Scientist: The target is a UbiC transcription regulator-associated domain-containing protein from Tenacibaculum: MKRQEIVEQPLFSKKCGHACLSMITGEDIIVIARKLQNYNELSLEKEIMWYLKDKGYNVKMVTKFEMSSDEIPNNSIVRIEDINENGHFVLKQNDVFKDPNIGIVKSYISRKRFTHYLELEL

The starting binder is an antibody Fv: VH: QVQLVQSGAEVKKPGSSVKVSCKASGYLFLYSPINWVRQAPGQGLEWIGQIKPLSIRTNYNAKFQGRVTITVDKSTTTAYMELSSLRSEDTAVYFCAGSGNGFSDDPFDYWGQGTTVTVSS VL: DIQMTQSPSSLSASVGDRVTITCKASQDILDDLAWYQQKPGKAPKFLIYYANNRAWGVPDRFSGSGSGTDFTLTISSLQPEDFATYFCQQLFRKPLTFGQGTKLEIK

Structure prediction before any mutation:
């Protein structure tokens, strides 16, 4: 399903959730933004999880403070939080994080907490 | 305080190469894209490309593909832009810009002072 | 590539005037547009992001509007320090193209 290895969010945007959805569904970010009527940060439960369920995906949300990257299953949208509690969404696949803002990385260097993940049960 | 300091002006002959440096300080270098933009005399701004320092992911404007290489040195927080096969129309001021969003309360966009590159025979 | 067309290419105005500059994208770019101010001999300065949000430290007289393909930068009461060239830039798809610029001259 993937024509590109990663979908990047536009510079300065809060479209990390749209980019994660795009990597999963294959839809363009513009289609997702129009359908959700939201060009800004998406909520994990009300928008991201709902969108995937509406598209027919089986999804399970896990909330756990202090989780390690190894606990997170592949094929998951992951919420990462900085020290100021600002959230960001990335996709874990093939034991890497596909981060719409910074690229494909194996790990985060400092002060990031994984708080939630939305596992796609395929 | 955020600073991006670029290397000094260069005069080059056609067919040669130039490598411009951009030293960043005062922000989270690894998590912020570095964009390169140029401006020919009396002209507008032209995006050359970008690098994302942590992943080393690059994106180039197709106009420059094959002639431009953008790199970083993570240990010195310095980005580099090298342009080869120089022509007179490459005469311009070259800017680097460190831009951030994501985990910040507000986006930021800090520019270097510019590096004048003159290509003449 | 997405073309960004600014109008007008230049204009003259007096202190206190309301000034409007437009930027049109060749395709839908949602709200992924930034505006910059550039004074002679200086690097561009970040003014507006997401089409309508002022960057930190930008005076309230600057505002942006629009989405899709048509965008506007407005200066509600022109000041002497606003003499500059203004650029839009689309941030939706690479290459991250700029408009050709609008030179604002103070009468």
């Amino acid at each position: 399903m993937k024509r590109q290895e990663i979908v990047e969010q536009p510079l300065f945007s809060k479209k990390c959730g749209h980019a994660c959805l795009s990597m999963i569904t294959g839809e363009d970010i513009i289609v997702i933004a129009r359908k959700l009527q939201n060009y800004n940060e998406l909520s994990l439960e009300k928008e991201i999880m709902w969108y995937l369920k509406d598209k027919g995906y089986n999804v399970k949300m896990v909330t756990k403070f202090e989780m390690s990257s190894d606990e997170i299953p592949n094929n998951s949208i992951v919420r990462i939080e900085d020290i100021n509690e600002n959230g960001h969404f990335v996709l874990k696949q093939n034991d890497v994080f596909k981060d719409p803002n910074i690229g494909i990385v194996k790990s985060y260097i400092s002060r990031k907490r994984f708080t939630h993940y939305l596992e796609l049960e395929l | 305080q955020v600073q991006l300091v670029q290397s000094g002006a260069e005069v080059k002959k056609p067919g040669s190469s130039v490598k411009v440096s951009c030293k960043a300080s005062g922000y989270l270098f690894l998590y912020s894209p570095i964009n390169w933009v140029r401006q020919a005399p009396g002209q507008g701004l032209e995006w050359i490309g970008q690098i994302k320092p942590l992943s080393i992911r690059t994106n180039y404007n197709a106009k420059f593909q094959g002639r431009v290489t953008i790199t970083v040195d993570k240990s010195t927080t310095t980005a580099y832009m090298e342009l080869s096969s120089l022509r007179s129309e490459d005469t311009a001021v070259y800017f680097c810009a460190g831009s951030g969003n994501g985990f910040s309360d507000d986006p930021f966009d800090y520019w270097g002072q510019g590096t004048t590159v003159t290509v003449s025979s | 590539d997405i073309q960004m067309t600014q109008s007008p290419s230049s204009l003259s105005a007096s202190v206190g005037d309301r000034v409007t500059i437009t930027c049109k994208a060749s395709q839908d770019i949602l709200d992924d547009l930034a505006w910059y101010q550039q004074k002679p001999g200086k690097a561009p300065k970040f003014l507006i992001y997401y089409a309508n949000n002022r960057a930190w430290g930008v005076p309230d007289r600057f505002s942006g509007s629009g989405s899709g393909t048509d965008f506007t930068l407005t200066i509600s009461s022109l000041q002497p320090e606003d003499f500059a060239t203004y650029f839009c830039q689309q941030l939706f798809r690479k290459p991250l193209t700029f408009g050709q610029g609008t030179k604002l001259e103070i009468k």

What is the site like?

Colleague: A target loop presents Leu11 and Phe12 between charged Glu8 and Lys15, with a helix and several strands nearby. H: and L: mark the antibody's heavy and light chains, numbered sequentially, and unprefixed residues are the target's. All structures and binding changes here are computed, not measured.

Scientist: H:Pro107, in CDR-H3, rests against Phe12. What does valine in its place do?

Colleague: It is strongly disfavored by the calculation, and no reliable pose emerges. Proline's rigid ring may shape the loop around Phe12.

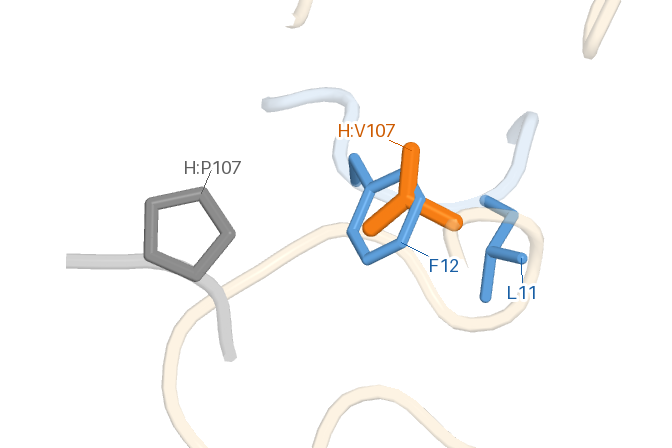
Valine in place of H:Pro107, overlaid on the earlier pose near Leu11 and Phe12, with the old side chain gray, the new orange and target residues blue. The close-ups each come from a single predicted structure, whose polar contacts are dashed; the description keeps to bonds found in a majority of the models.

Scientist: And tryptophan in place of L:Asp32, which touches Pro10 and forms a salt bridge with Lys15?

Colleague: That is predicted to diminish binding sharply, leaving the pose uncertain. A bulky, neutral ring probably cannot substitute for a carboxylate beside Lys15.

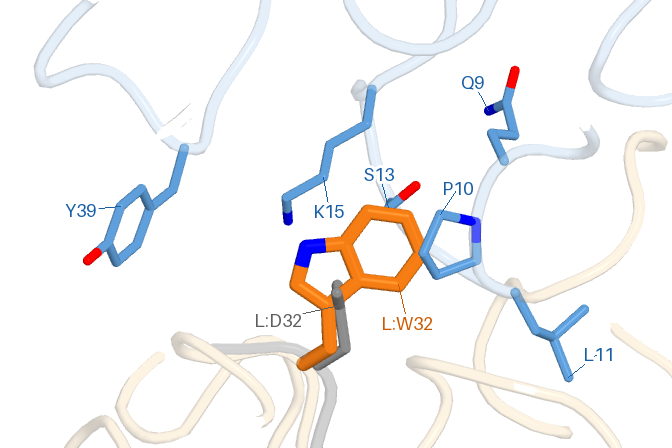
Tryptophan in place of L:Asp32, overlaid near Pro10 and Lys15.

Scientist: What about alanine in place of H:Pro107, on Phe12, with glutamine in place of L:Leu30, which lies against Lys15, Ile30 and Tyr39?

Colleague: This mutant underperforms badly in silico, without a dependable pose. Losing proline could suffice, as with valine, so glutamine's share is unknown.

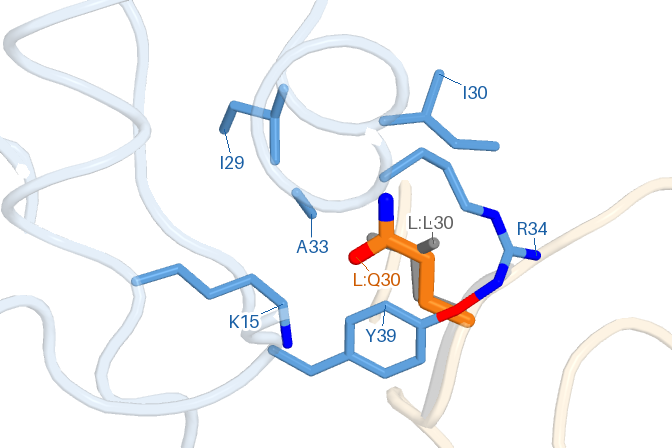
Glutamine in place of L:Leu30, overlaid near Lys15, Ile30 and Tyr39.

Scientist: H:Lys52, in CDR-H2, pairs with Glu8, hydrogen-bonds to Asn101's backbone and touches Ile102. L:Phe92 grazes Pro10, Asp28 and Ile30. Suppose leucine replaces the lysine and tyrosine the phenylalanine?

Colleague: The predicted effect is strongly negative, with no trustworthy complex. Leucine offers neither charge nor a side-chain hydrogen bond, a plausible cause, though tyrosine may contribute.

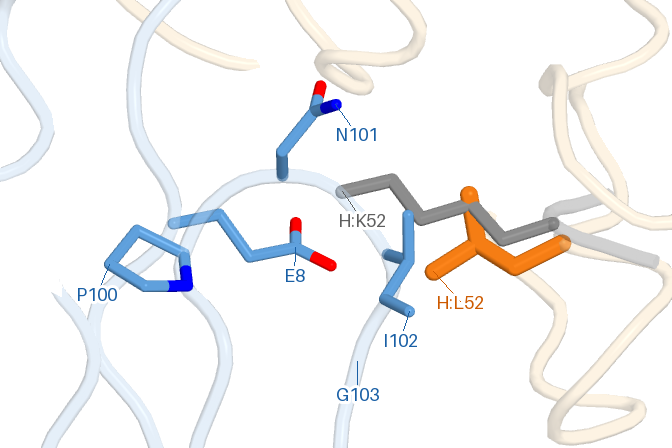
Leucine in place of H:Lys52, overlaid near Glu8, Asn101 and Ile102.

Scientist: Take glycine in place of H:Tyr31 and glutamate in place of L:Asp28. The tyrosine contacts Ile102, Lys112 and Ile109's backbone; the aspartate touches Ile30 and pairs with Arg34.

Colleague: The calculation heavily disfavors the pair and cannot settle on a pose. Glycine may loosen CDR-H1, or the longer acid may fit poorly; the two cannot be separated.

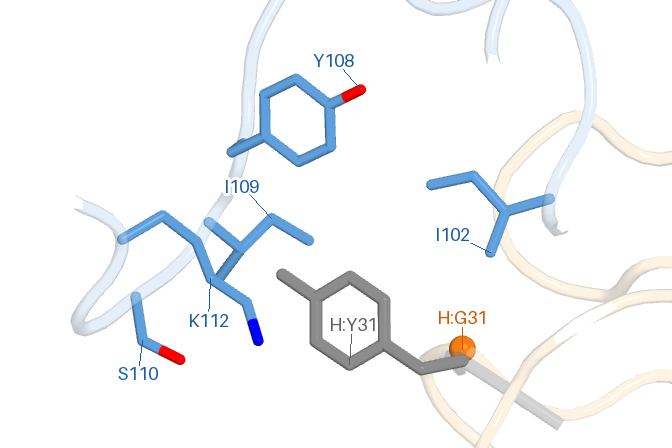
Glycine in place of H:Tyr31, overlaid near Ile102, Ile109 and Lys112.

Scientist: How about just isoleucine in place of L:Leu30, against Lys15, Ile30 and Tyr39?

Colleague: It is predicted to diminish binding greatly, and its placement is unreliable. Both side chains are equally large and nonpolar, so shape probably matters: isoleucine branches nearer the backbone.

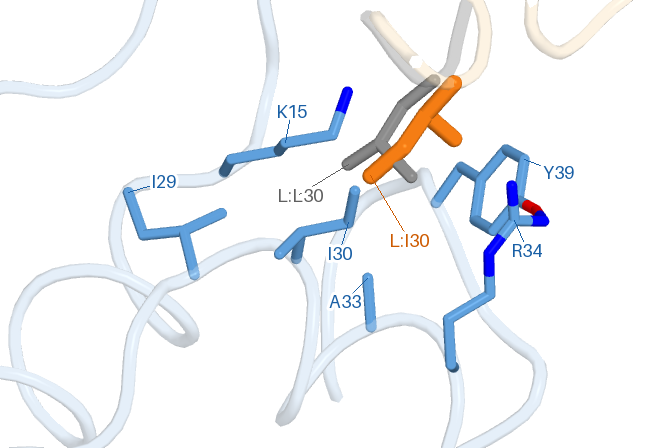
Isoleucine in place of L:Leu30, overlaid near Lys15, Ile30 and Tyr39.

Scientist: H:Arg57 lies along Glu8 and forms a salt bridge with it. What happens with tyrosine there?

Colleague: The mutant outperforms the start in silico and becomes the best design so far. The ring packs against Ile6 as well as Glu8. That added nonpolar contact may outweigh the salt bridge, especially as H:Lys52 and L:Lys94 also supply positive charge there.

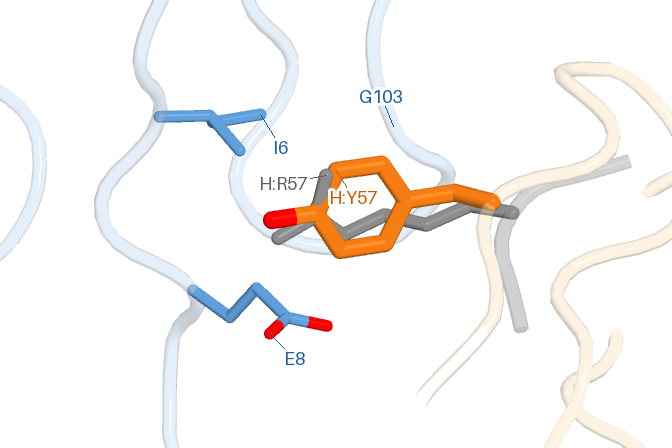
Tyrosine in place of H:Arg57, beside Ile6 and Glu8.

Scientist: Keeping that, consider glutamine in place of H:Asn101, which hydrogen-bonds to Ser13's backbone, and isoleucine in place of L:Phe92, which touches Ile30.

Colleague: Together they are predicted to boost binding, and both carry forward. Glutamine gives up the hydrogen bond but lies against Phe12 and Lys14, while isoleucine still meets Ile30. H:Pro33 gains Leu11 and H:Phe103 gains Ile80 and Glu81, although L:Asp28 loses Ile30 and L:Tyr50 its bond to Ser13. Better overall packing may explain it, but neither replacement can be credited alone.

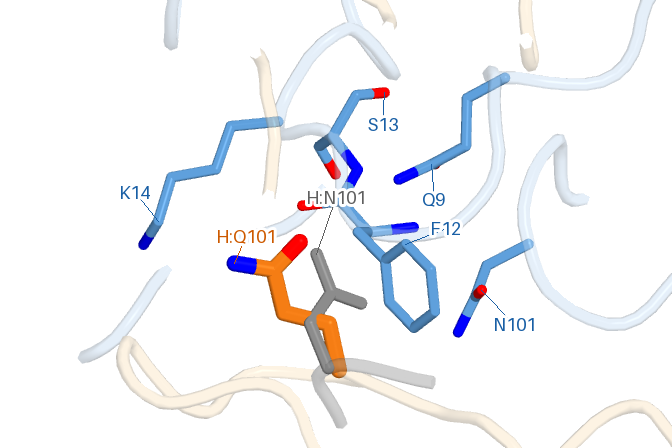
Glutamine in place of H:Asn101, beside Phe12, Ser13 and Lys14.

Scientist: H:Ser55 bonds to Ile102's backbone and touches Gly103 and Ile104; L:Tyr50 covers Phe12 and Ser13. What about arginine for the serine and isoleucine for the tyrosine?

Colleague: The predicted effect is about neutral, so neither is kept. Isoleucine maintains both contacts, suggesting a nonpolar side chain can serve there. Arginine only brushes Ile104 and Lys106, and H:Tyr31, H:Pro33 and H:Lys52 also lose contacts. Why those losses cost so little is unclear.

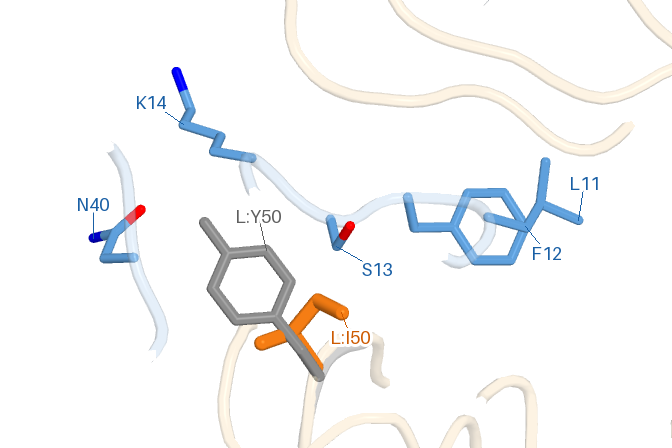
Isoleucine in place of L:Tyr50, beside Phe12 and Ser13.

Scientist: And alanine in place of H:Leu54, which touches Val105 and Ile109, with glutamate in place of L:Asp31, which pairs with Lys15 and touches Tyr39?

Colleague: Predicted binding hardly moves, and the best design so far stands. Alanine contacts Ile102 instead, glutamate keeps Tyr39 but loses the salt bridge, and L:Leu30 loses contact with Ala33. Perhaps L:Asp32 is partner enough for Lys15.

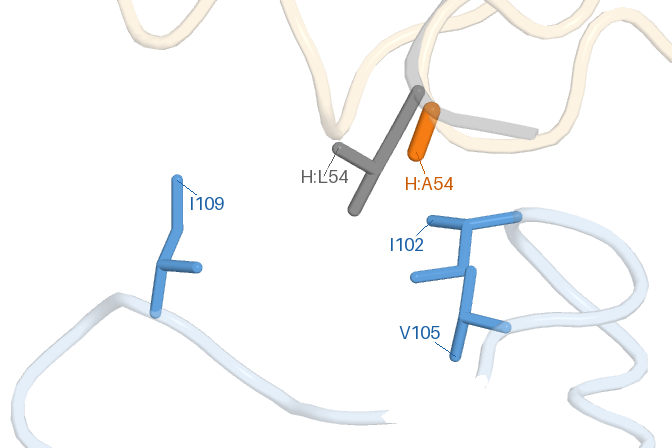
Alanine in place of H:Leu54, near Ile102, Val105 and Ile109.

Scientist: H:Lys52 now bonds to the backbones of Pro100 and Asn101 while pairing with Glu8. L:Arg93 pairs with the target's Asp28. What if both become asparagine?

Colleague: That is strongly disfavored by the calculation, with no credible pose. Removing positive charges from two acidic partners is the likely reason, though their shares are unknown.

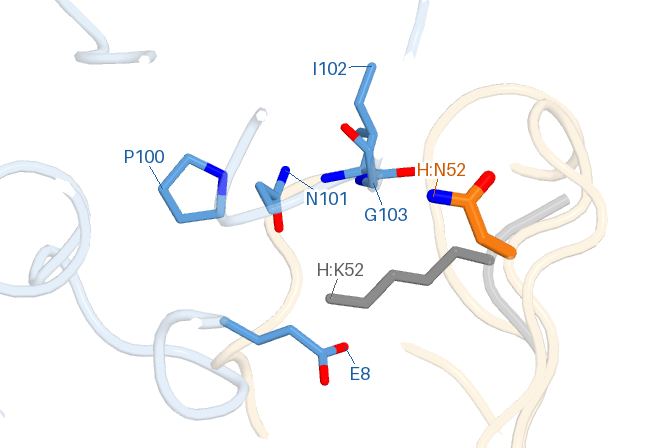
Asparagine in place of H:Lys52, overlaid near Glu8, Pro100 and Asn101.

Scientist: What of serine in place of that same H:Lys52, with glutamate in place of H:Ser104, which just brushes Lys14?

Colleague: In silico it underperforms by a wide margin, and the pose is doubtful. Serine presumably cannot span Glu8 and the target backbone. Every mutant lacking this lysine fares poorly, though each carries another replacement.

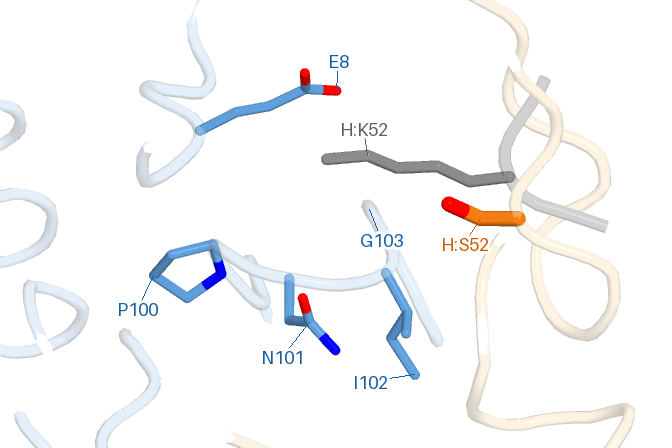
Serine in place of H:Lys52, near Glu8, Pro100 and Asn101.

Scientist: L:Ile29 makes no lasting target contact. What does valine do there?

Colleague: The calculation is essentially indifferent, and isoleucine stays. Valine makes no lasting contact either, which probably explains it, although H:Phe103 loses Gly87 and L:Leu30 loses Ala33.

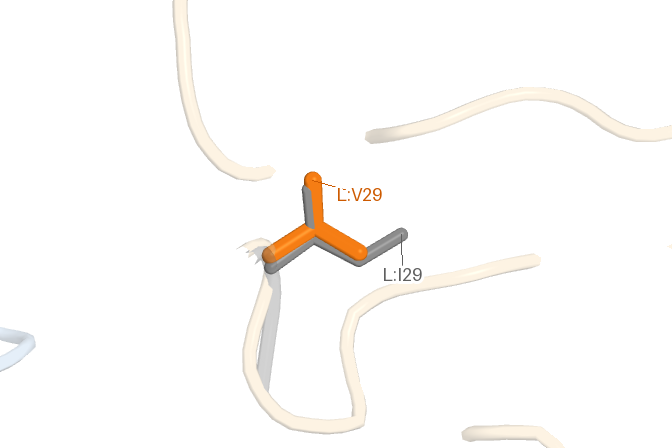
Valine in place of L:Ile29, with no target residue close enough to draw.

Scientist: Consider glutamate in place of H:Tyr31, now touching Ile102 and bonded to Ile109's backbone, and threonine in place of H:Pro33, which touches Leu11.

Colleague: The predicted effect is positive, making this the best design so far. Glutamate trades tyrosine's contacts for a salt bridge with Lys112, threonine keeps Leu11, and H:Lys52 loses its bond to Pro100. The new charge pair is a plausible reason, but threonine could contribute.

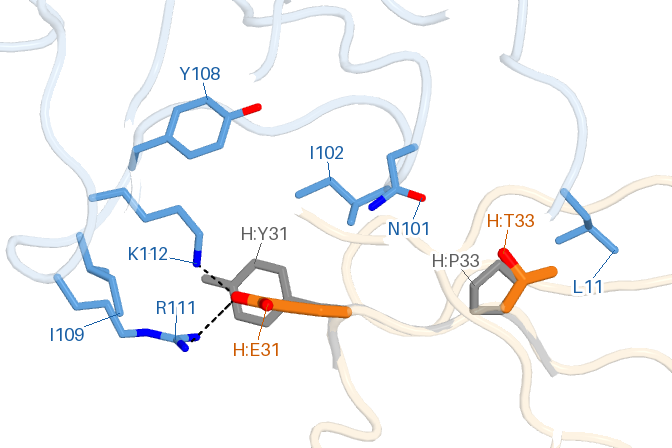
Glutamate in place of H:Tyr31 and threonine in place of H:Pro33, near Lys112 and Leu11.

Scientist: And lysine in place of L:Asp28, which pairs with Arg34, plus tyrosine in place of L:Asp32, which meets Pro10 and Lys15?

Colleague: They are predicted to diminish binding severely, and no convincing pose remains. Lysine would probably repel Arg34, while tyrosine, like tryptophan earlier, removes an acid beside Lys15.

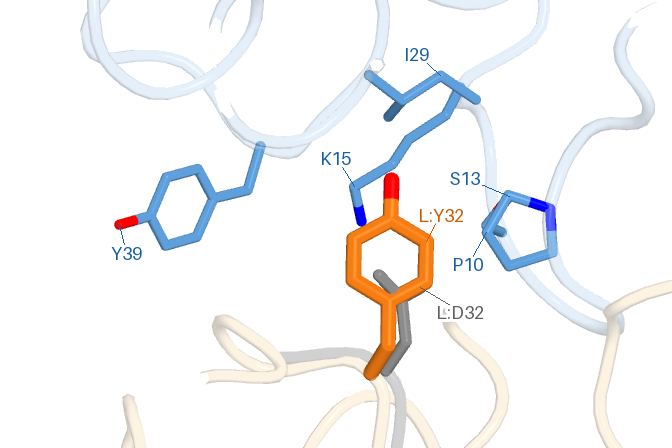
Tyrosine in place of L:Asp32, overlaid near Pro10 and Lys15.

Scientist: Which design is best overall?

Colleague: The one carrying H:Glu31, H:Thr33, H:Tyr57, H:Gln101 and L:Ile92. It far outperforms the start in silico, with a confidently modelled interface: VH: QVQLVQSGAEVKKPGSSVKVSCKASGYLFLESTINWVRQAPGQGLEWIGQIKPLSIYTNYNAKFQGRVTITVDKSTTTAYMELSSLRSEDTAVYFCAGSGQGFSDDPFDYWGQGTTVTVSS VL: DIQMTQSPSSLSASVGDRVTITCKASQDILDDLAWYQQKPGKAPKFLIYYANNRAWGVPDRFSGSGSGTDFTLTISSLQPEDFATYFCQQLIRKPLTFGQGTKLEIK

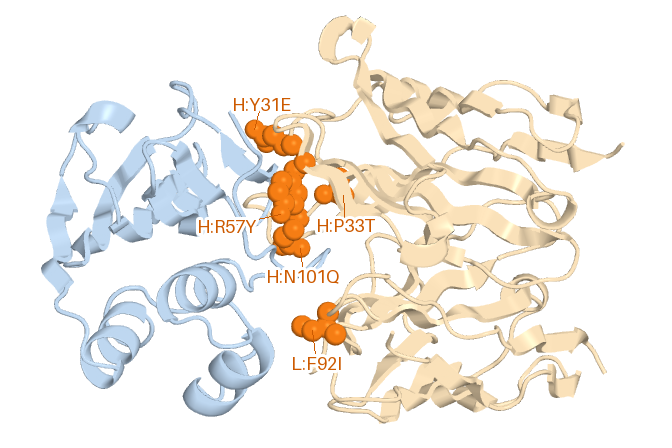
The final complex, with the target pale blue, the binder pale orange and side chains differing from the start as orange spheres.

Scientist: So what does this target want from a binder?

Colleague: The predictions favor enclosing Leu11 and Phe12 with rings and nonpolar side chains, including H:Pro107, L:Tyr50 and L:Leu91. They favor leucine at L:30 against Ile30 and Tyr39, and tyrosine at H:57 against Ile6 and Glu8. H:Phe103 packs broadly around Ile80 and His88, though no mutant tests it.

Around that core, they favor complementary charges: H:Lys52 for Glu8, L:Asp32 for Lys15, L:Asp28 for Arg34, L:Arg93 for the target's Asp28 and H:Glu31 for Lys112. Evidence for most of these comes from paired replacements, so it is tentative. H:54, H:55, L:29, L:31 and L:50 appear more forgiving.

The predictions argue against replacing H:Pro107, putting isoleucine at L:30, placing aromatic rings at L:32 or giving up the long, positive side chain at H:52.